The binder covers a face of N-acetylglutamate synthase from Bacteroidota made mostly of β-strands, with a short loop at one edge. This surface mixes charged and polar side chains with a few hydrophobic ones. All structures and binding changes described here come from a computational model, and none has been observed experimentally.

The target sequence, which may be a single domain of the enzyme: MKINYHKKKFKAVDNSATGEVDQNTLFHYSQEGDVLWAVYQGSKIRLGTITGVVKEDGTLEFSYQHVNEHGEIKSGKCVSQPEILEDGRIKLHEQWQWDNDGSRGESILEEVKLSDN

The starting binder, an antibody Fv: VH: EVQLVESGGGLVQPGGSLRLSCVASGFTFSNYFMNWVRQAPGKGLEWLSYISASANTIYYADSVKGRFTISRDNAKNSMYLQMNSLRAEDTAVYYCVRKRGLYGGDEESDIDGSWGQGTLVTVSS VL: DIVMTQSPLSLPVTPGEPASISCRSSQSLRFVDDSFLDWYLQKPGQSPQLLIYLATNRASGVPDRFSGSGSGTDFTLKISRVEAEDVGVYYCMQSLFRITFGQGTRLEIK

Backbone model:
Amino acid sequence: MKINYHKKKFKAVDNSATGEVDQNTLFHYSQEGDVLWAVYQGSKIRLGTITGVVKEDGTLEFSYQHVNEHGEIKSGKCVSQPEILEDGRIKLHEQWQWDNDGSRGESILEEVKLSDN
Amino acid sequence: EVQLVESGGGLVQPGGSLRLSCVASGFTFSNYFMNWVRQAPGKGLEWLSYISASANTIYYADSVKGRFTISRDNAKNSMYLQMNSLRAEDTAVYYCVRKRGLYGGDEESDIDGSWGQGTLVTVSS
Amino acid sequence: DIVMTQSPLSLPVTPGEPASISCRSSQSLRFVDDSFLDWYLQKPGQSPQLLIYLATNRASGVPDRFSGSGSGTDFTLKISRVEAEDVGVYYCMQSLFRITFGQGTRLEIK
Repeated sequence: MKINYHKKKFKAVDNSATGEVDQNTLFHYSQEGDVLWAVYQGSKIRLGTITGVVKEDGTLEFSYQHVNEHGEIKSGKCVSQPEILEDGRIKLHEQWQWDNDGSRGESILEEVKLSDN
Repeated sequence: EVQLVESGGGLVQPGGSLRLSCVASGFTFSNYFMNWVRQAPGKGLEWLSYISASANTIYYADSVKGRFTISRDNAKNSMYLQMNSLRAEDTAVYYCVRKRGLYGGDEESDIDGSWGQGTLVTVSS
Repeated sequence: DIVMTQSPLSLPVTPGEPASISCRSSQSLRFVDDSFLDWYLQKPGQSPQLLIYLATNRASGVPDRFSGSGSGTDFTLKISRVEAEDVGVYYCMQSLFRITFGQGTRLEIK
């Protein structure tokens, strides 16, 4: 079954300490065909963007870039493996790598269900 | 030098409990998701559990789910495995395992030391 | 989970002869320029020790008779001339996502 990421929101639930995305960073995913893009912001992230592809098995491969709280532009690459939770939400298991020094880390994102507040 | 040192193994009867510890040194422990892996005598390697860097996400292999609990204390550079309701098939050498990776800043890339020496757990009546 | 399949599972060799072990993954292990496939040797009575990381790089202190090749889903460990000290079980491991292992290849001197 093909996973569709269009109009889905994600939050970071864990990240390696060297990552800048955390539990207060919200991701807004969009998809057209096999093309993925996103905007993310919150906490240390003033504005971030994602451009990438959705593989046939739902795996995401993408580049990301953002302006951090210090005004620095940071960029990297990520591969993201989906897990469908029992309630139908998507959990993303990610390995990422900074472009500037090649350092790597892991993160977990989880789909956010809409809330009235 | 990256080091992982397991302890807490021993002989225990079926139904008993043990707590394993893993103390890390030589790297920034809070940067890593950490894993437990075991090897029963004469058998292959079996992944058991991981815990995310801030302990917000935890997963278990089906063979131990509900009986084993992983935890970590980043201030002490330590990870733990609480093993309850032990069975004969849990007899194994238990390893703590860190994935290898590249790091910037003050931390060196480490090619060795991603596995501890192991601690033996024997479950026998 | 990513399934890792090793062949052969048993590998008797004559000292001085080459040996080759195959590992295949159920999905690509490539990320950026690297394949997240490691090779370990477990000598009798010892813990597993890293031989090759990221498919092709020898770990510190590993003799140059060991080499790794492959990318994506198909990987090979080669020993150019087997020595008696190379006896043990060889495992491939992937670390792109949740860690999984091959079944192991027991290398023995015949």

Numbering is sequential along each chain. Binder residues carry the label VH or VL, and unlabelled residues belong to the target. Each step applies substitutions to the working design, the best so far, and is judged against it.

## Step 1: VH 53 and 56

How do VH Ala53Lys and VH Asn56Val compare with the working design?

Prediction: The variant probably underperforms it by a wide margin.

VH Asn56 hydrogen-bonds to the Val13 backbone, which a valine side chain cannot do. VH Ala53 sits just off Asp14, Asn15 and Ser16, where lysine may be too long. The variant has no reliable pose, so both explanations are inferences.

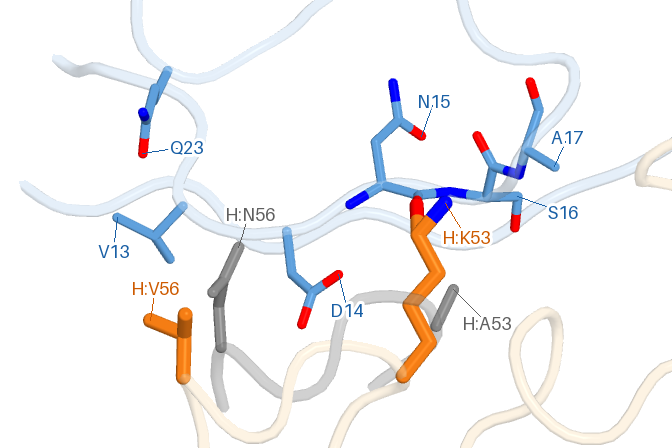
VH Ala53Lys and VH Asn56Val near Val13 to Ala17, with old side chains gray, new ones orange and target residues blue. Only one of the repeated predictions is pictured each time, with dashes for its possible hydrogen bonds; only those that persist from model to model count as bonds in the text.

## Step 2: VH 53 and 103, VL 96

Do VH Ala53Ser, VH Tyr103Asp and VL Leu96Phe make the binder less effective?

Prediction: Yes, much less effective.

The two original VH residues only graze the target, whereas VL Leu96 rests on Val79 and bonds through its backbone to Gln95. A phenyl ring might crowd that spot, but no dependable complex emerges to show it.

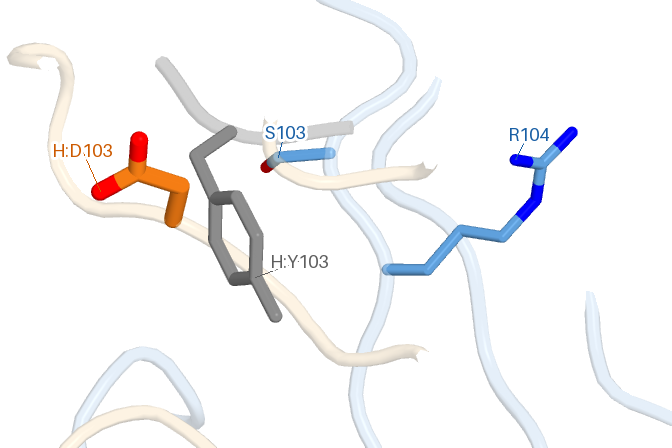
VH Tyr103Asp near Ser103 and Arg104, with the variant laid onto the earlier pose.

## Step 3: VH 52 and 56

Are VH Ser52Thr and VH Asn56His bad news for binding?

Prediction: No, the news is roughly neutral.

Threonine keeps serine's hydrogen bond to Asp14 and also reaches Ile108, though VH Thr57 loses its own contact there. Histidine gives up the bond to the Val13 backbone but lies against Val13 and Asp14. Gains and losses appear to cancel, and the working design stays.

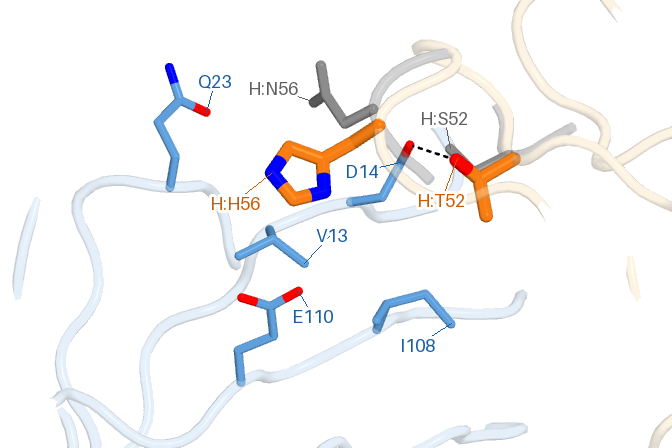
VH Ser52Thr and VH Asn56His beside Val13, Asp14 and Ile108.

## Step 4: VH 33 and 56, VL 97

Which way does binding move with VH Phe33Met, VH Asn56Asp and VL Phe97Arg?

Prediction: Steeply downward.

VH Phe33 covers Glu106 to Ile108, and VL Phe97 covers Val79 to Gln81. Both rings go, while the new aspartate would bring negative charge close to Asp14. Without a trustworthy pose, the cause remains open.

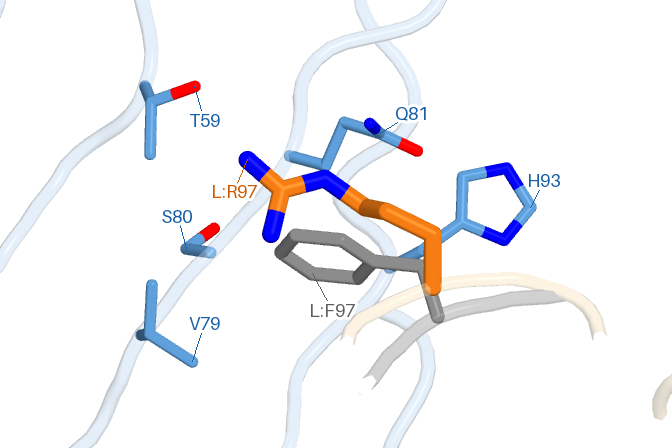
VL Phe97Arg near Val79, Gln81 and His93, with the variant laid onto the earlier pose.

## Step 5: VH 33, VL 96

How does the binder fare with VH Phe33Asn and VL Leu96Asn?

Prediction: It probably falls far short of the working design.

Polar amides replace the side chains lying on Ile108 and Val79. Losing both hydrophobic contacts together may be costly, although the model cannot place this variant with confidence.

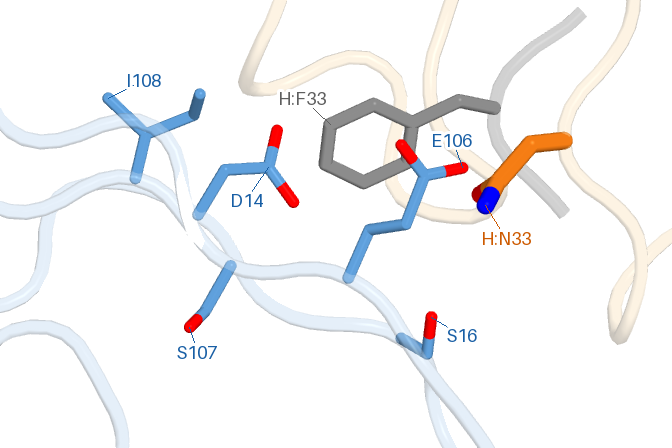
VH Phe33Asn near Glu106 to Ile108, with the variant laid onto the earlier pose.

## Step 6: VH 54 and 102

Do VH Ser54Gln and VH Leu102Gly weaken the binder?

Prediction: No, they strengthen it.

Glutamine keeps the backbone bond to Asp14, lies along that residue and is long enough to hydrogen-bond to the Asn15 backbone. Nearby, VH Ser30, VH Asn31 and VH Ala53 gain bonds to Ala17, Thr18 and Asp14, respectively. This network plausibly outweighs the backbone bond to Arg104 that disappears with VH Leu102. Both substitutions are carried forward.

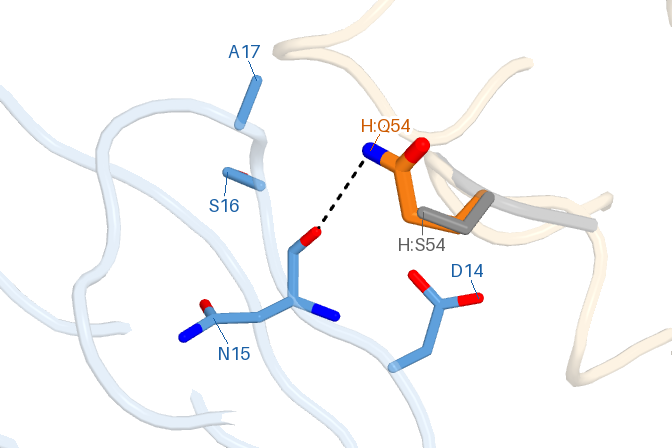
VH Ser54Gln beside Asp14, Asn15 and Ser16.

## Step 7: VH 57 and 103

Does binding suffer with VH Thr57Val and VH Tyr103Ser?

Prediction: No, binding rises.

Valine touches Ile108 as threonine does, but swaps a hydroxyl for a methyl, which may suit this hydrophobic neighbor. VH Tyr103 packs against and bonds to the target's Gly102, while serine hardly reaches it. The contacts alone do not explain the gain. The pair joins the working design.

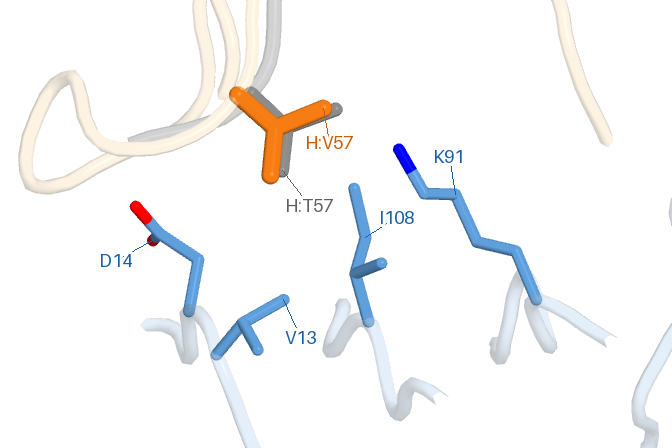
VH Thr57Val near Val13, Lys91 and Ile108.

## Step 8: VH 53, 101 and 104

In which direction do VH Ala53Pro, VH Gly101Leu and VH Gly104Ser shift binding?

Prediction: Downward, by a lot.

Proline trades a backbone bond to Asp14 for packing on Asn15 and Ser16, and leucine settles on Arg104 and Glu106. Meanwhile, the bonds from VH Ser30 to Ala17 and from VH Asn56 to Asp14 vanish. Serine, like the glycine before it, scarcely meets the target, but could restrict the shape of CDR-H3.

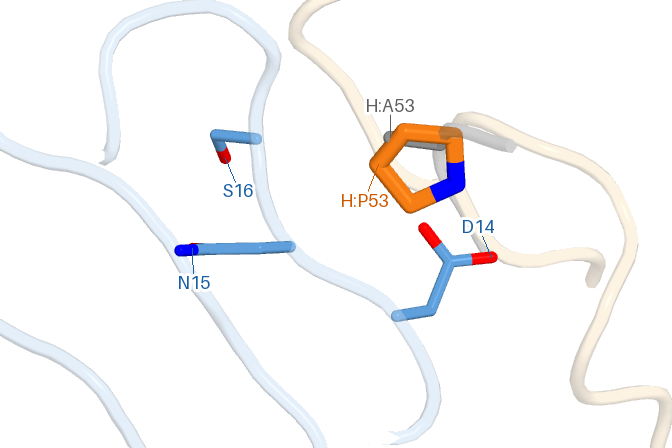
VH Ala53Pro beside Asp14, Asn15 and Ser16.

## Step 9: VH 33 and 53

How do VH Phe33Ser and VH Ala53Pro measure up against the working design?

Prediction: They probably outperform it.

The ring over Glu106 to Ile108 gives way to a serine that hydrogen-bonds to Glu106 through both side chain and backbone. Proline, losing alanine's bond to Asp14, nestles against Asn15, Ser16 and Glu106. A small hydroxyl may both satisfy the carboxylate and leave room for proline. Both are kept, despite a lost bond from VH Tyr50 to His93.

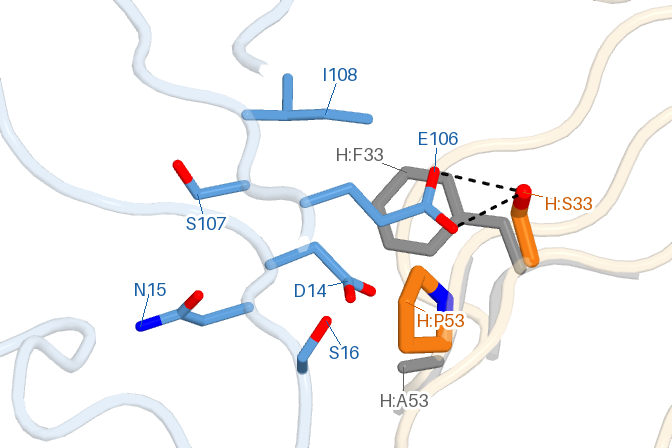
VH Phe33Ser and VH Ala53Pro near Asn15, Ser16 and Glu106.

## Step 10: VH 57 and 102, VL 97

Is the binder less effective with VH Val57Ile, VH Gly102Gln and VL Phe97Leu?

Prediction: Yes, far less.

Bulk is added beside Ile108 and near Arg104, and the ring spanning Val79, Gln81 and His93 is removed. Leucine may cover that patch poorly, but there is no credible pose in which to check.

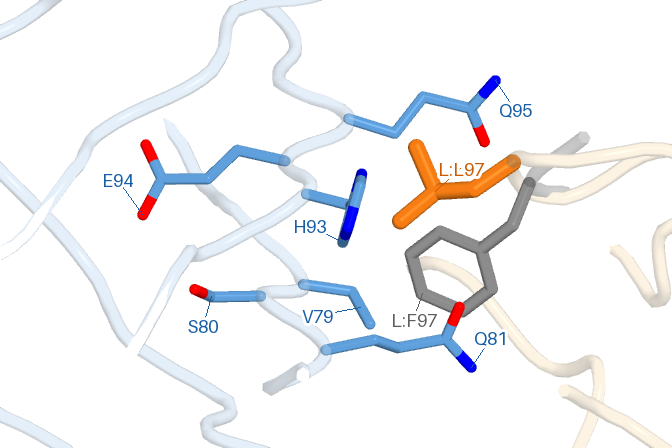
VL Phe97Leu near Val79, Gln81 and His93.

## Step 11: VL 31 and 97

Do VL Phe31Val and VL Phe97Pro spell trouble for binding?

Prediction: Yes, binding suffers badly.

VL Phe31 bridges two strands, Lys77 to Val79 and Gln95 to Gln97, whereas valine merely brushes Val79. Proline retains only His93 from the patch under VL Phe97, and VL Leu96 loses its bond to Gln95. This surface seems to need broad, flat side chains.

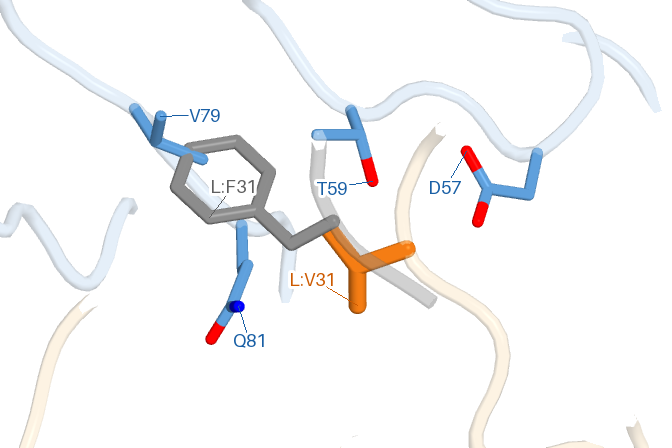
VL Phe31Val near Thr59, Val79 and Gln81, with the old binder laid onto the new pose.

## Step 12: VH 57 and 103

Where does binding go with VH Val57Lys and VH Ser103Glu?

Prediction: Sharply downward.

Lysine still touches Ile108 and adds Val13 and a salt bridge to Glu110. However, its charge sits close to Lys91, and VH Tyr59 loses its bond to Glu83. Glutamate makes no lasting contact where serine skims Arg104. Repulsion may well outweigh the new salt bridge.

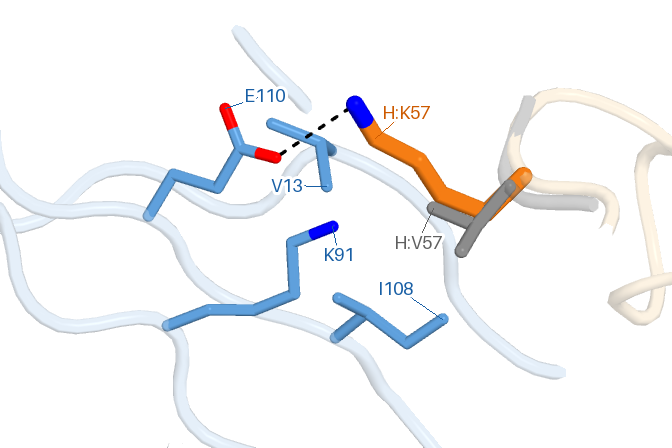
VH Val57Lys among Val13, Lys91, Ile108 and Glu110.

## Step 13: VH 100, VL 36

How does a variant with VH Arg100Asp and VL Phe36Leu compare?

Prediction: It probably trails the working design by a long way.

VL Phe36 lies against Arg104, a favorable pairing for an aromatic ring, and leucine barely reaches it. Neither residue at VH 100 holds a steady target contact, though the charge reversal could disturb CDR-H3 from within.

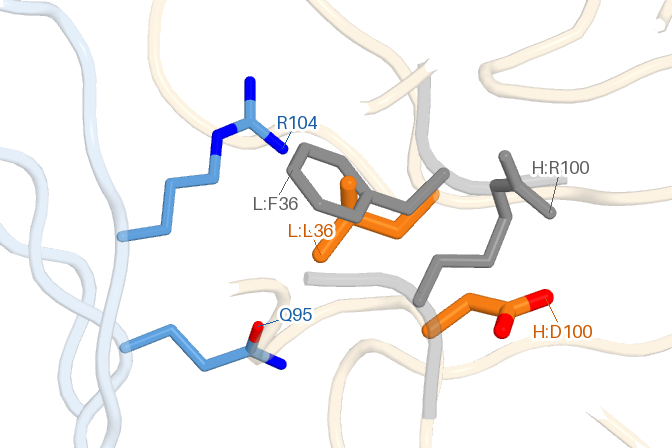
VH Arg100Asp and VL Phe36Leu, shown with Gln95 and Arg104.

## Step 14: VH 55 and 101, VL 95

Do VH Ala55Gly, VH Gly101Leu and VL Ser95Leu reduce the binder's effectiveness?

Prediction: No, they increase it.

VH Leu101 exchanges a backbone bond to Arg104 for packing across Arg104, Gly105 and Glu106, the likeliest source of the gain. VH Gly55 preserves the backbone bond to Asp14, and VL 95 remains marginal to Gln95. All three are adopted.

With VH Pro53 and VH Leu101 now both accommodated, suspicion for step 8 falls on VH Gly104Ser or on the different background, which still includes VH Phe33.

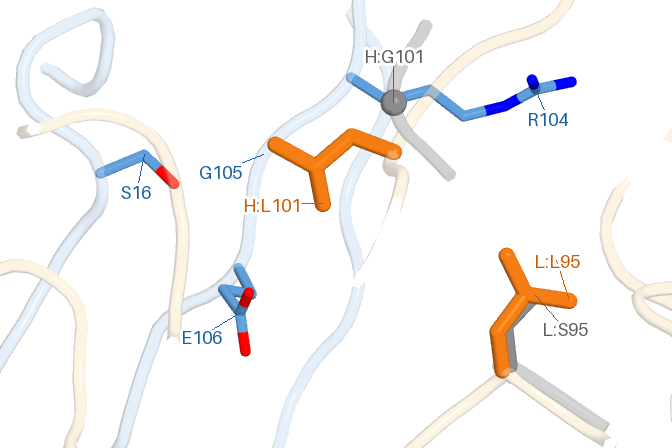
VH Gly101Leu and VL Ser95Leu, shown with Arg104, Gly105 and Glu106.

## Step 15: VH 33, 57 and 101

Is it a setback for binding to make VH Ser33Phe, VH Val57Thr and VH Leu101Lys?

Prediction: Yes, a large one.

Phenylalanine regains Ile108 but forfeits serine's bonds to Glu106, and VH Pro53 loses touch with Glu106 too. Lysine keeps only Arg104, a like charge, from leucine's footprint. Threonine still meets Ile108, so the damage more likely centers on Arg104 and Glu106.

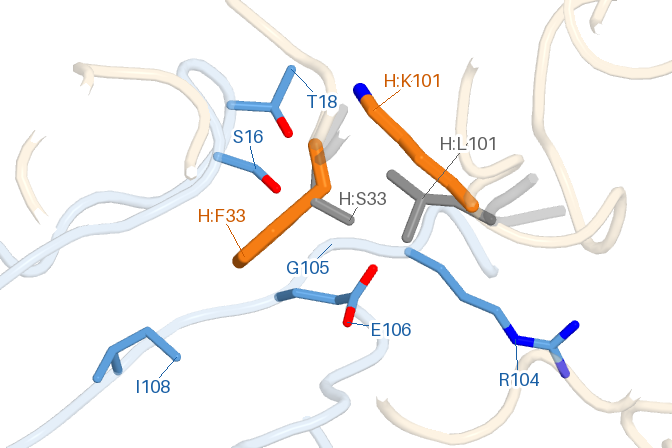
VH Ser33Phe and VH Leu101Lys near Arg104, Glu106 and Ile108.

## Step 16: VH 33 and 101, VL 36

What direction does binding take with VH Ser33Phe, VH Leu101Phe and VL Phe36Met?

Prediction: Strongly downward.

VH Phe101 covers the same residues as leucine and adds a backbone bond to Arg104. Yet the bonds from VH 33 to Glu106 disappear again, and methionine largely lets go of Gln95 and Arg104. Those two losses echo steps 15 and 13, making them the stronger suspects.

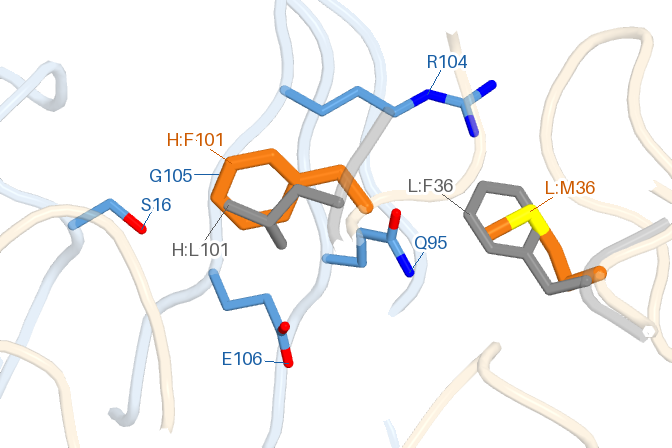
VH Leu101Phe and VL Phe36Met near Gln95, Arg104 and Glu106.

## Step 17: VH 54, VL 96

How do VH Gln54Arg and VL Leu96Asn stand against the working design?

Prediction: They probably perform much worse.

Arginine reproduces glutamine's contacts with Asp14 and Asn15. Asparagine adds a hydrogen bond to Gln95 but abandons Val79. VL Phe97 also slips off Val79, VL Phe36 off Arg104 and VL Gln27 off Gln81. As in step 5, a polar residue at VL 96 seems a poor substitute for hydrophobic packing.

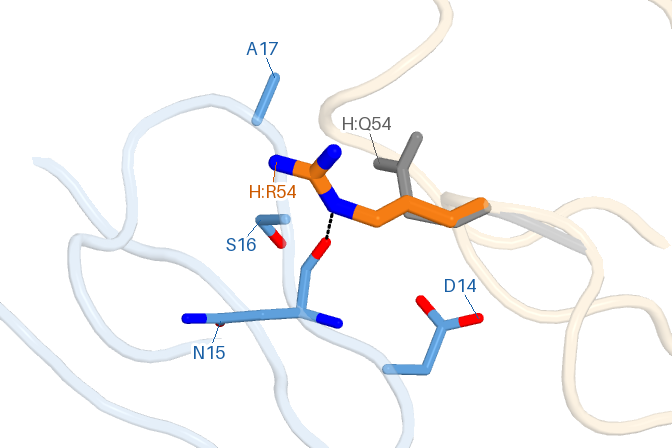
VH Gln54Arg beside Asp14, Asn15 and Ser16.

## What this target wants

The best design comes from step 14 and accumulates the substitutions of steps 6, 7, 9 and 14. It is predicted to bind far better than the start, with a confidently modelled interface.

Its sequence: VH: EVQLVESGGGLVQPGGSLRLSCVASGFTFSNYSMNWVRQAPGKGLEWLSYISPQGNVIYYADSVKGRFTISRDNAKNSMYLQMNSLRAEDTAVYYCVRKRLGSGGDEESDIDGSWGQGTLVTVSS VL: DIVMTQSPLSLPVTPGEPASISCRSSQSLRFVDDSFLDWYLQKPGQSPQLLIYLATNRASGVPDRFSGSGSGTDFTLKISRVEAEDVGVYYCMQLLFRITFGQGTRLEIK

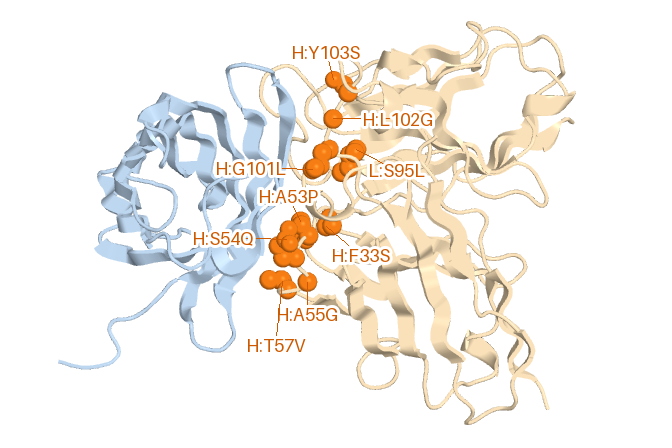
The final complex, with the target pale blue, the binder pale orange and side chains that differ from the start as orange spheres.

Every step changes several residues, so preferences at single positions are inferences.

Along Val13 to Thr18, the predictions favor hydrogen bonds, many involving backbone atoms. VH Ser30, Asn31, Ser52, Gln54, Gly55 and Asn56 supply them, while VH Pro53 packs against the loop. Threonine at VH 52 with histidine at VH 56 appears tolerated.

Around Glu106, they favor a small hydroxyl at VH 33, the salt bridge from VH Lys99 and a hydrophobic leucine at VH 101. Nearby, compact, uncharged VH Val57 suits Ile108, and VH Tyr59 bonds to Glu83, Lys91 and His93. Small residues serve at VH 102 to 104.

On the strands around Val79 and Gln95, they favor aromatic rings at VL 31 and VL 97, with leucine at VL 96. Arg104 is held by the ring of VL Phe36 and a salt bridge from VL Asp34.

The predictions argue against replacing those VL phenylalanines, making VL 96 polar, placing positive charge beside Lys91 or lysine at VH 101, and restoring phenylalanine at VH 33 once serine and proline surround Glu106.